# Designing a nanobody against a Pam3 gp18 domain protein

The target is a cyanophage baseplate Pam3 plug gp18 domain-containing protein from Bacillales.

Target sequence: MEYIDIEKDLIPYRFDISLAEEMYTLEVHYNADYDFFTVDLELNGEILAVGEKLVYGMPIFYDIQDNRFPKVPIIPYDESEQQTEVNWKTLSESVFLYVIDEEGENTG

Starting nanobody, numbered sequentially rather than by an antibody scheme: QLQLVESGGGLVQAGGSLRLSCTASGSYYNMGWFRQGPGKEREFVAVIFGSNGKPYYVDSVKGRFTISRDNAKNTLYLQMNSLKSEDTAVYYCAATRGKYSGFRYWGKGTRVTVSS

The two are predicted to dock like this:
């Protein structure tokens, strides 16, 4: 499985990324008071989502029924299944933002 | 080590054309062009996807700009036709190393000024 590479030392930061052959901007934030991360999503300069929390095992943008959003699930997950949380200690260490396609390994 | 070097910027009248070049010193998955206009945030312009080699453009440049990649020269091009004053910006070549890696490799930029 392929995953979105997050540079924890740069947070908060934004970067452009190709998802499902569309160009998006992700902006990543960290809440130090409660030890969690959020992402903001833009498409072509238009803000689609703000403050989406990264929750272990849950696809980001899960409840959103809008075809402008990425057409691939993005799930924070630990392939070793040792972790149950997304926090500073786990993100980009054991928990990664996996991109899942229903039709294949690489979604590509 | 991995470097992207842009060239081809300059002053041009509205309706004119420019061709930007970006020479890469390494192998990249996605390669594209971004721009930052005066007082604006950097915005996506065009990309060639590593997965299928197909171009993709922001709506405002479709039909006017053409992105291409010459793998033998390791060079990315942006042909800009029918230029408008709103195309005035510093244009950046950018690339990813993987399919879902962010655009983290950037050139210094080349300035394009479109006058009326």
């Amino acid at each position: 499985m392929e995953y979105i590479d997050i540079e924890k030392d740069l947070i908060p930061y934004r970067f452009d990324i190709s998802l499902a052959e569309e160009m998006y901007t992700l902006e990543v934030h960290y809440n130090a008071d409660y030890d969690f991360f959020t992402v903001d999503l833009e498409l072509n300069g238009e803000i689609l989502a703000v403050g989406e929390k990264l929750v272990y095992g849950m696809p980001i943008f899960y409840d959103i029924q809008d075809n402008r959003f990425p057409k691939v699930p993005i799930i924070p997950y630990d392939e070793s299944e040792q972790q149950t949380e997304v926090n500073w200690k786990t993100l980009s260490e054991s928990v990664f933002l996996y991109v899942i396609d229903e039709e294949g390994e690489n979604t590509g | 080590q991995l470097q992207l070097v842009e060239s081809g910027g300059g002053l041009v009248q509205a309706g004119g054309s420019l061709r930007l070049s970006c020479t890469a010193s390494g192998s990249y998955y996605n390669m594209g062009w971004f721009r930052q206009g005066p007082g604006k945030e950097r915005e996506f312009v065009a990309v060639i996807f590593g997965s299928n080699g197909k171009p993709y453009y922001v709506d405002s440049v479709k039909g006017r700009f053409t992105i291409s990649r010459d793998n033998a020269k390791n060079t990315l091009y942006l042909q800009m036709n029918s230029l408008k004053s709103e195309d005035t910006a510093v244009y950046y070549c950018a690339a990813t190393r993987g399919k879902y890696s962010g655009f983290r490799y950037w050139g210094k930029g080349t300035r394009v000024t479109v006058s009326s």

All structures and outcomes here are computed predictions, and none has been tested experimentally.

## 1. Asparagine 52 to glutamate

Problem: The starting nanobody is the first template, the design to be mutated and compared against. Its Asn52, in the CDR2 loop, hydrogen-bonds to target Glu21. What happens on mutating asparagine 52 to glutamate?

Solution: The design underperforms in silico and is set aside. It has no reliable pose, but glutamate cannot donate the hydrogen bond that asparagine does, and its charge may repel target Glu21.

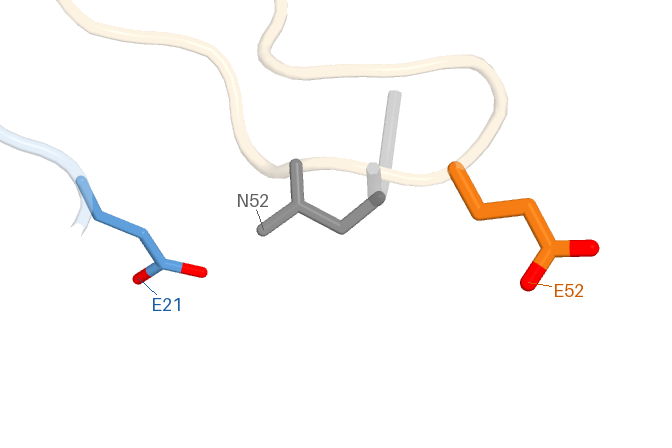
Asparagine 52 to glutamate beside target Glu21, with the old side chain gray, the new one orange and the target blue. Each close-up shows one of several predicted models, with close polar atoms joined by dashes; only those that persist from model to model count as bonds in the text.

## 2. Tyrosine 100 to methionine, phenylalanine 103 to glutamate

Problem: In the binder's CDR3 loop, Tyr100 rests against target Glu2, Ile4, Leu19 and Val99. Binder Phe103 touches target Asp16 and Met23 and shares a backbone hydrogen bond with Asp16. Can methionine and glutamate take their places?

Solution: This pair underperforms badly in silico, and the template stays. The binder cannot be placed with confidence. A carboxylate beside target Asp16 is a plausible cause, although the two mutations' effects cannot be separated.

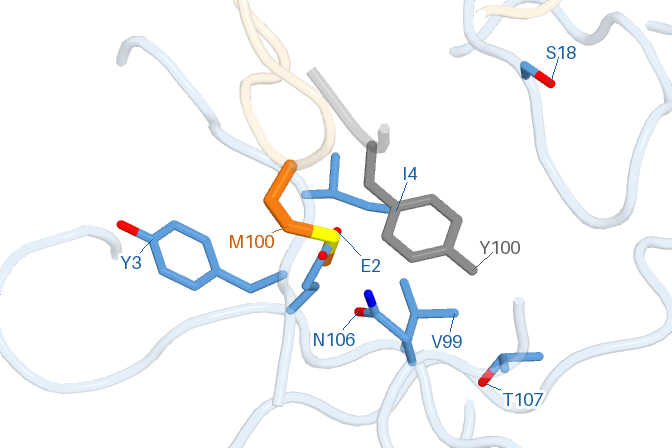
Tyrosine 100 to methionine, laid onto the template's pose near target Glu2, Ile4 and Val99.

## 3. Tyrosine 56 to histidine, phenylalanine 103 to histidine

Problem: Binder Tyr56, at the end of CDR2, hydrogen-bonds to target Glu22 and, like binder Phe103, leans on target Met23. What if both rings become histidine?

Solution: The result falls far below the template in silico and is dropped. No dependable pose emerges. Smaller, more polar rings may cover target Met23 less well, but neither mutation can be blamed alone.

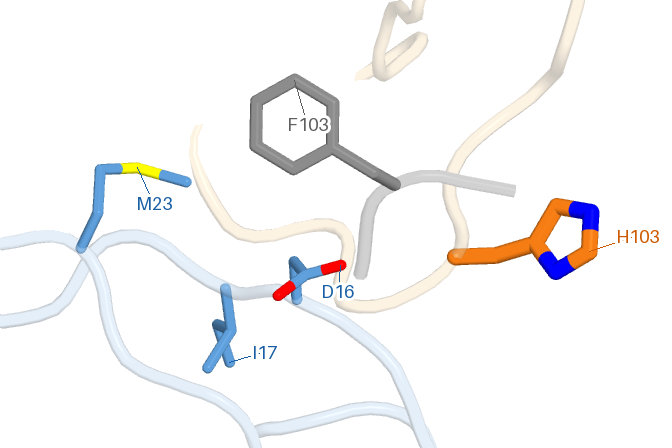
Phenylalanine 103 to histidine, overlaid on the template's pose with target Asp16, Ile17 and Met23.

## 4. Phenylalanine 49 to serine, phenylalanine 103 to asparagine

Problem: Binder Phe49, in CDR2, lies against target Ser18 and Glu21, while binder Phe103 covers target Asp16 and Met23. Much of that surface is polar, so how do small polar side chains fare?

Solution: They underperform by a wide margin in silico and are not kept. The pose is uncertain. Even polar residues offer carbon surfaces for a ring to cover, and serine and asparagine probably give up that packing.

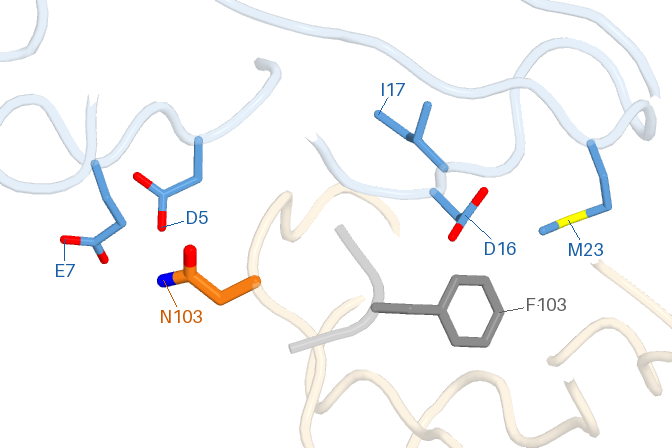
Phenylalanine 103 to asparagine, placed on the template's pose beside target Asp16, Ile17 and Met23.

## 5. Asparagine 52 to tyrosine

Problem: Binder Asn52 reaches target Glu21 with a short amide. Does tyrosine, another hydrogen bond donor, serve the same purpose?

Solution: In silico, tyrosine greatly underperforms, so asparagine remains. Without a trustworthy pose the reason is a guess: this template may depend on the bond to target Glu21, and tyrosine holds its donor much farther from the backbone.

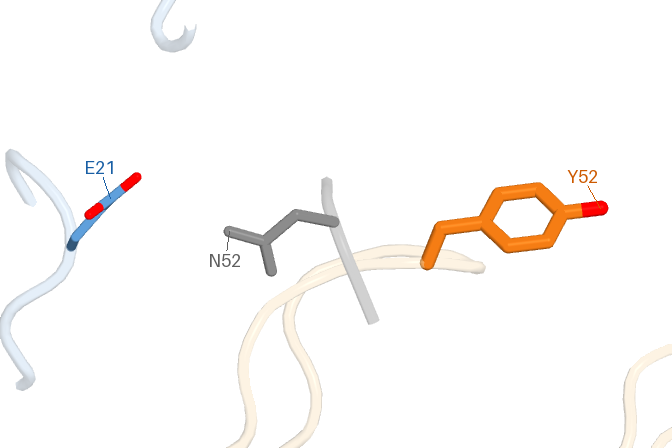
Asparagine 52 to tyrosine, shown with target Glu21.

## 6. Lysine 99 to arginine

Problem: Binder Lys99, in CDR3, only grazes target Glu2 and Ser18. What does arginine's broader positive group change?

Solution: The design is about level with the template in silico, and lysine stays. Binder Arg99 touches target Glu2 and forms a salt bridge with target Asp101. Either positive residue seems to suit this acidic patch, and the added contacts bring no clear gain.

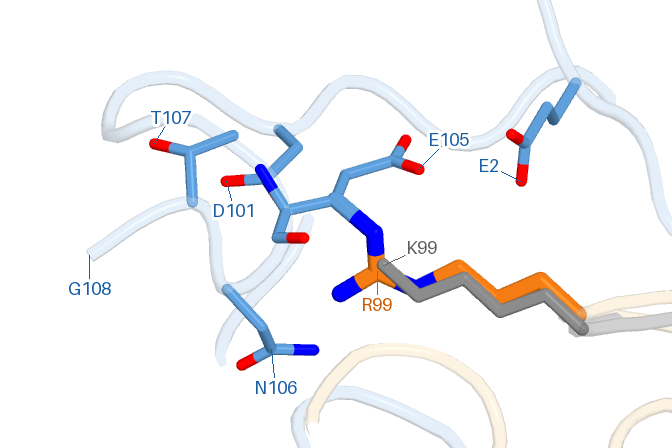
Lysine 99 to arginine, with target Glu2, Asp101 and Glu105.

## 7. Glycine 102 to proline

Problem: Binder Gly102 makes only faint contact with Phe15 and Asp16 on a target strand. How does CDR3 respond when its flexible glycine becomes a rigid proline?

Solution: Proline outperforms glycine in silico, and this design becomes the template. Binder Pro102 settles against target Phe15, while binder Ser51 gains a hydrogen bond to target Glu21. The compact ring probably adds nonpolar contact and may steady the loop next to binder Phe103.

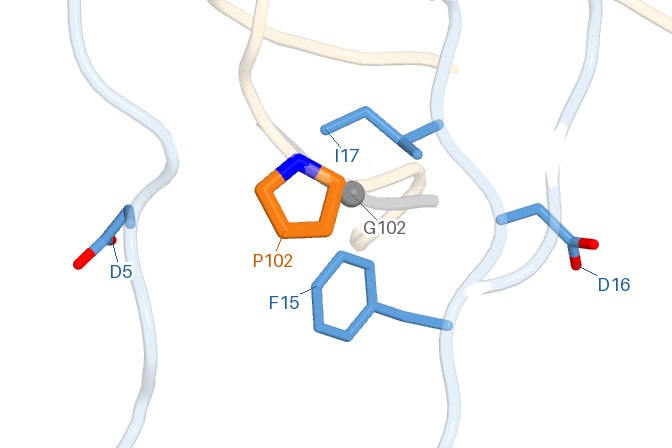
Glycine 102 to proline, beside target Phe15, Asp16 and Ile17.

## 8. Proline 102 to leucine, phenylalanine 103 to histidine

Problem: Binder Pro102 now meets target Phe15, and binder Phe103 still meets target Asp16 and Met23. Will a different nonpolar side chain and a different ring do as well?

Solution: The design underperforms severely in silico and is discarded. Its placement is unresolved. Leucine may release the backbone constraint, and histidine may pack less well on target Met23; either or both could matter.

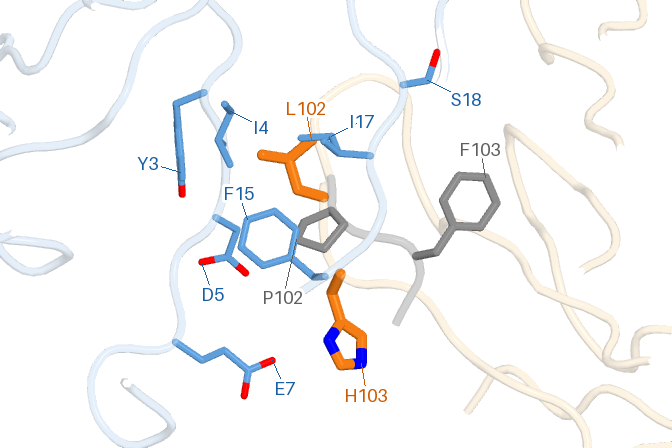
Proline 102 to leucine and phenylalanine 103 to histidine, laid onto the template's pose near target Phe15, Ile17 and Ser18.

## 9. Lysine 99 to isoleucine, proline 102 to tryptophan

Problem: In this template, binder Lys99 forms a salt bridge with target Asp101, and binder Pro102 sits on target Phe15. What comes of adding hydrophobic surface at both positions?

Solution: Performance drops sharply in silico, leaving the template unchanged. No convincing pose is found. Isoleucine cannot make the salt bridge, and tryptophan may be too large for proline's niche.

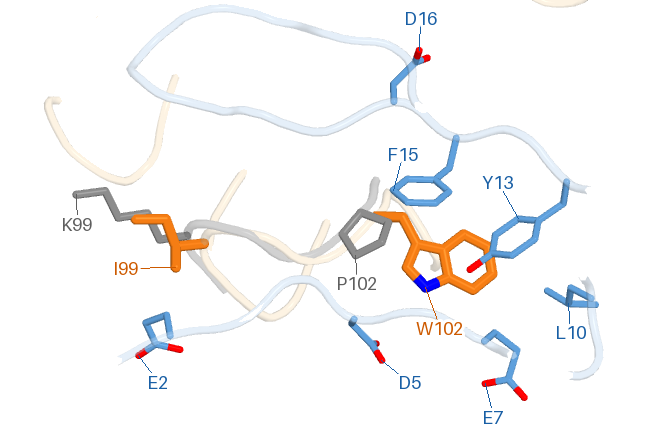
Lysine 99 to isoleucine and proline 102 to tryptophan, with target Glu2, Tyr13, Phe15 and Asp16.

## 10. Phenylalanine 49 to glycine, phenylalanine 103 to arginine

Problem: Binder Phe49 spans target Ser18, Glu21 and Met23, and binder Phe103 lies over the acidic target Asp16. What follows from removing the first ring and replacing the second with a positive charge?

Solution: This design also underperforms heavily in silico and is left behind. Its contacts cannot be read reliably. Any attraction to target Asp16 apparently fails to make up for losing both rings around target Met23.

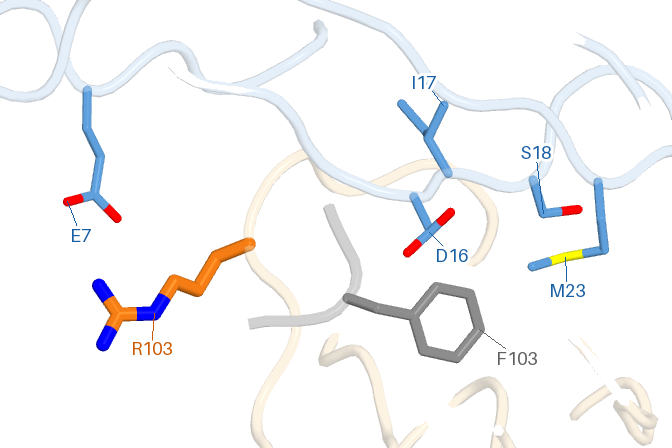
Phenylalanine 103 to arginine, superimposed on the template's pose with target Asp16, Ser18 and Met23.

## 11. Tyrosine 100 to tryptophan, arginine 104 to leucine

Problem: Binder Tyr100 contacts target Glu2, Leu19 and Val99 and hydrogen-bonds to target Asp101. Binder Arg104, late in CDR3, forms salt bridges with target Asp5 and Glu7. How do a larger ring and an uncharged side chain compare?

Solution: Together they strongly underperform in silico, and neither is retained. Binder Trp100 keeps the packing and also reaches target Val72 but loses the hydrogen bond, while binder Leu104 makes no lasting contact. The lost polar interactions likely outweigh the extra packing.

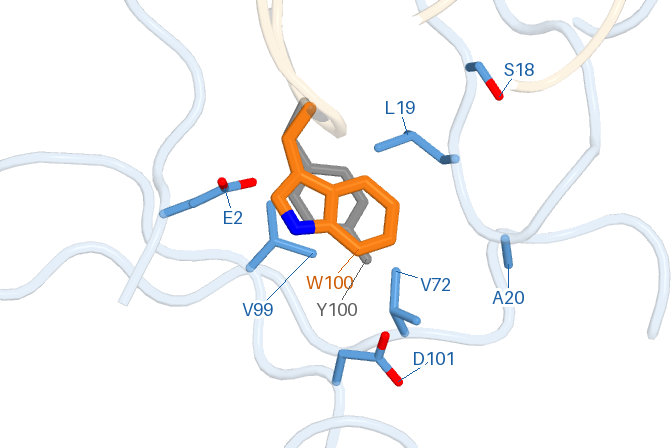
Tyrosine 100 to tryptophan, among target Glu2, Leu19, Val72, Val99 and Asp101.

## 12. Tyrosine 100 to asparagine

Problem: Binder Tyr100 occupies a mixed site, with nonpolar target Leu19 and Val99 alongside acidic Glu2 and Asp101. What happens when a small amide replaces its ring?

Solution: The design outperforms the template in silico and takes its place. Binder Asn100 hydrogen-bonds to target Glu2, Asp101 and the backbone of Ala20, and still touches Leu19 and Val99. Its own backbone also bonds to target Glu2.

Nearby, the backbone of binder Lys99 gains bonds to target Glu2 and Ser18, and binder Ser101 bonds to Glu2, although binder Phe49 loses contact with Ser18. The shorter side chain probably lets CDR3 settle close enough to form this network.

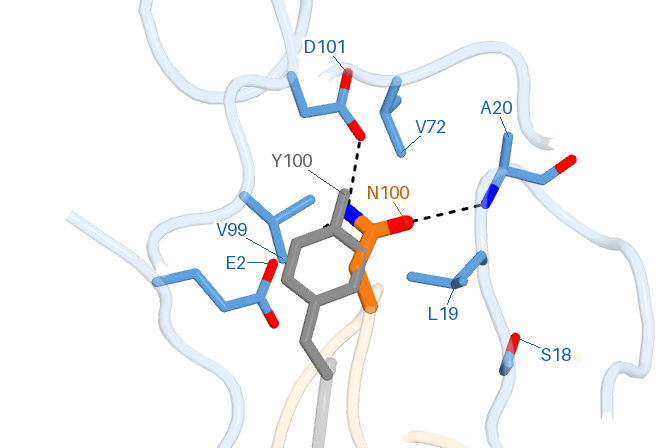
Tyrosine 100 to asparagine, among target Glu2, Leu19, Ala20, Val99 and Asp101.

## 13. Asparagine 30 to histidine

Problem: Binder Asn30, in CDR1, just brushes target Ser18. Does histidine's longer reach make a difference?

Solution: In silico the two perform about equally, so the template keeps asparagine. Binder His30 hydrogen-bonds to target Ser18, but the backbone of binder Lys99 loses its bond to that serine. One bond seems to be traded for another.

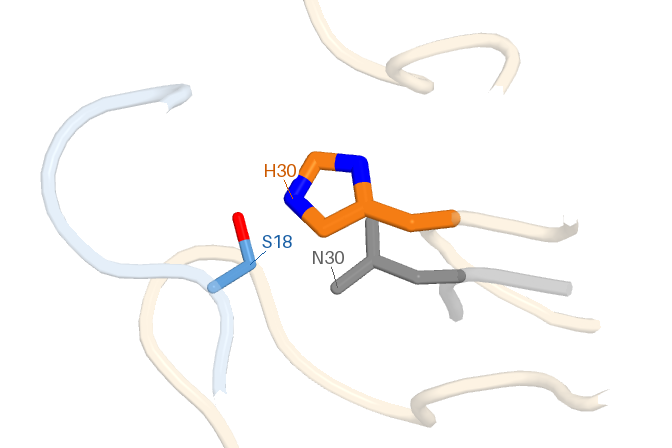
Asparagine 30 to histidine, next to target Ser18.

## 14. Proline 55 to threonine, asparagine 100 to tyrosine

Problem: Binder Pro55 has no persistent target contact, while binder Asn100 bonds to target Glu2, Ala20 and Asp101. How does threonine at 55 combine with a return to tyrosine at 100?

Solution: The combination underperforms greatly in silico and is rejected. Binder Thr55 makes no steady contact either, and Tyr100 resumes its earlier interactions without asparagine's bonds to target Glu2 and Ala20. Binder Lys99 loses its backbone bonds to target Glu2 and Ser18, and binder Phe49 trades target Met23 for Ser18. Design 12 points to the lost network as the cause, though removing proline may contribute.

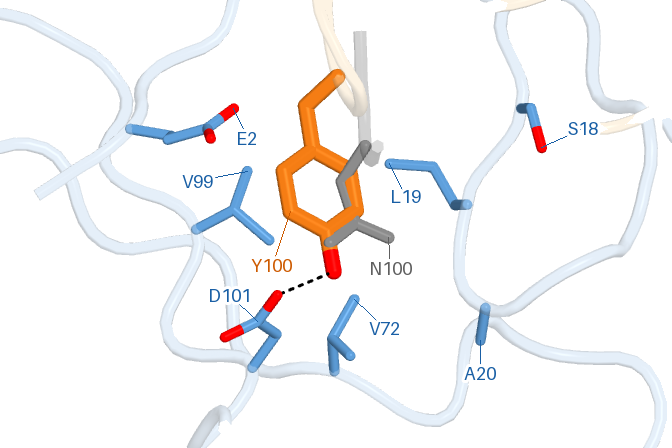
Asparagine 100 to tyrosine, with target Glu2, Ser18, Ala20 and Asp101.

## 15. Asparagine 52 to arginine, tyrosine 56 to aspartate

Problem: By now binder Asn52 only skims target Glu21, and binder Tyr56 rests on target Met23. What do a positive charge at 52 and a negative one at 56 bring?

Solution: The pair outperforms in silico, giving a new template. Binder Arg52 has no stable target contact, and Asp56 sits near the like charge of target Glu22. Binder Asn30 gains a hydrogen bond to target Ser18 and binder Phe49 touches that serine again, while binder Ser51 loses its bond to target Glu21. The mutated residues' contacts do not explain the gain; a small shift of the binder might.

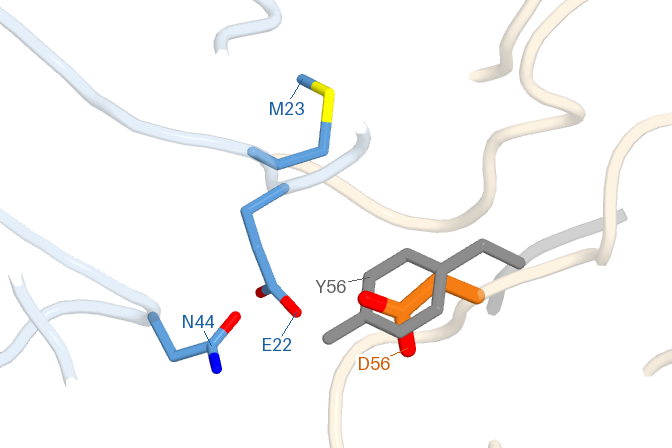
Tyrosine 56 to aspartate, near target Glu22, Met23 and Asn44.

## 16. Asparagine 30 to glutamine, valine 47 to tyrosine

Problem: Binder Asn30 bonds to target Ser18, and binder Val47, on the strand leading into CDR2, touches target Met23. What is the effect of enlarging both?

Solution: The design underperforms by a large margin in silico, so the template holds. Both new residues keep their predecessors' contacts, but binder Phe49 comes away from target Ser18 and Met23. Tyrosine may crowd that neighboring ring, although glutamine's part cannot be excluded.

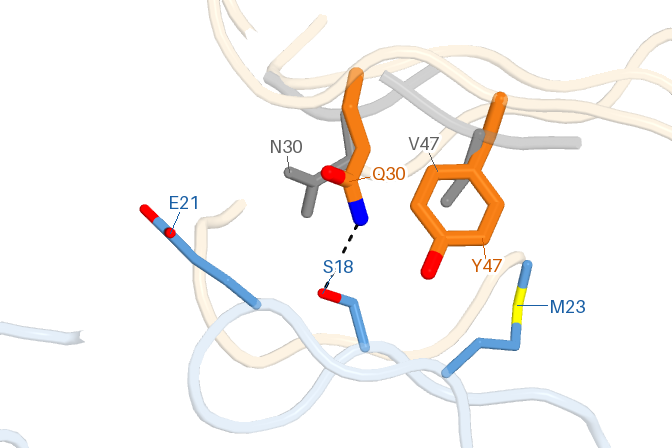
Valine 47 to tyrosine and asparagine 30 to glutamine, with target Ser18, Glu21 and Met23.

## 17. Phenylalanine 49 to asparagine, phenylalanine 103 to histidine

Problem: Binder Phe49 covers target Ser18, Glu21, Glu22 and Met23, and binder Phe103 covers target Asp16, Ile17 and Met23. How do hydrogen-bonding side chains fare at these positions in the present template?

Solution: They fall far short of the template in silico and are not adopted. Binder Asn49 bonds to the backbone of target Glu21 but touches only that residue. Binder His103 keeps the backbone bond to target Asp16 and the contact with Met23, and adds a bond to Ser18, yet no longer packs against Asp16 or Ile17. Binder Lys99 gains packing on target Asp101 but loses its bond to Ser18. The new hydrogen bonds probably cannot repay the lost aromatic coverage.

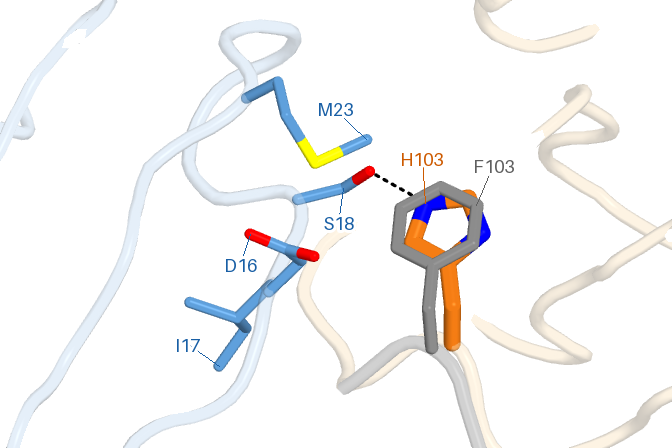
Phenylalanine 103 to histidine, beside target Asp16, Ile17, Ser18 and Met23.

## What this target wants from a binder

Design 15 is the best overall, far outperforming the starting nanobody in silico with a confidently predicted interface. It carries glycine 102 to proline, tyrosine 100 to asparagine, asparagine 52 to arginine and tyrosine 56 to aspartate.

Final sequence: QLQLVESGGGLVQAGGSLRLSCTASGSYYNMGWFRQGPGKEREFVAVIFGSRGKPDYVDSVKGRFTISRDNAKNTLYLQMNSLKSEDTAVYYCAATRGKNSPFRYWGKGTRVTVSS

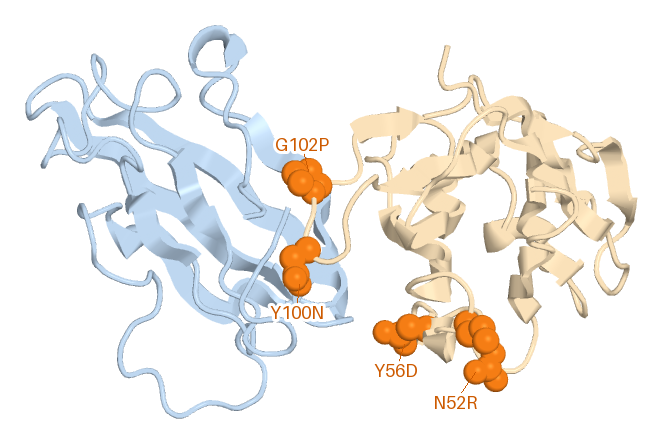
The final complex, with the target pale blue, the binder pale orange and side chains that differ from the start as orange spheres.

The predictions favor a nonpolar cluster around target Met23, built from binder Phe34, Phe44, Val47, Phe49 and Phe103. Beside it, CDR3 follows a target strand: binder Ser101 and Phe103 pair backbone to backbone with target Ser18 and Asp16, and a compact proline at 102 fits against target Phe15 and Ile17.

Around target Glu2, Ala20 and Asp101, they favor a small hydrogen-bonding amide at binder position 100. A positive residue suits position 99, where the final lysine forms salt bridges with target Asp101 and Glu103. Binder Arg52 and Asp56 are supported only as a pair, for unclear reasons.

The predictions argue against polar or tiny replacements for binder Phe49 and Phe103, extra bulk at 47 or 102, and trading polar contacts for hydrophobic ones at 99, 100 and 104, though these warnings all come from paired mutations. Glutamate and tyrosine at 52 are each disfavored in the starting nanobody. Above all, a new contact appears worthwhile only when it leaves the Met23 packing and the CDR3 hydrogen bonds intact.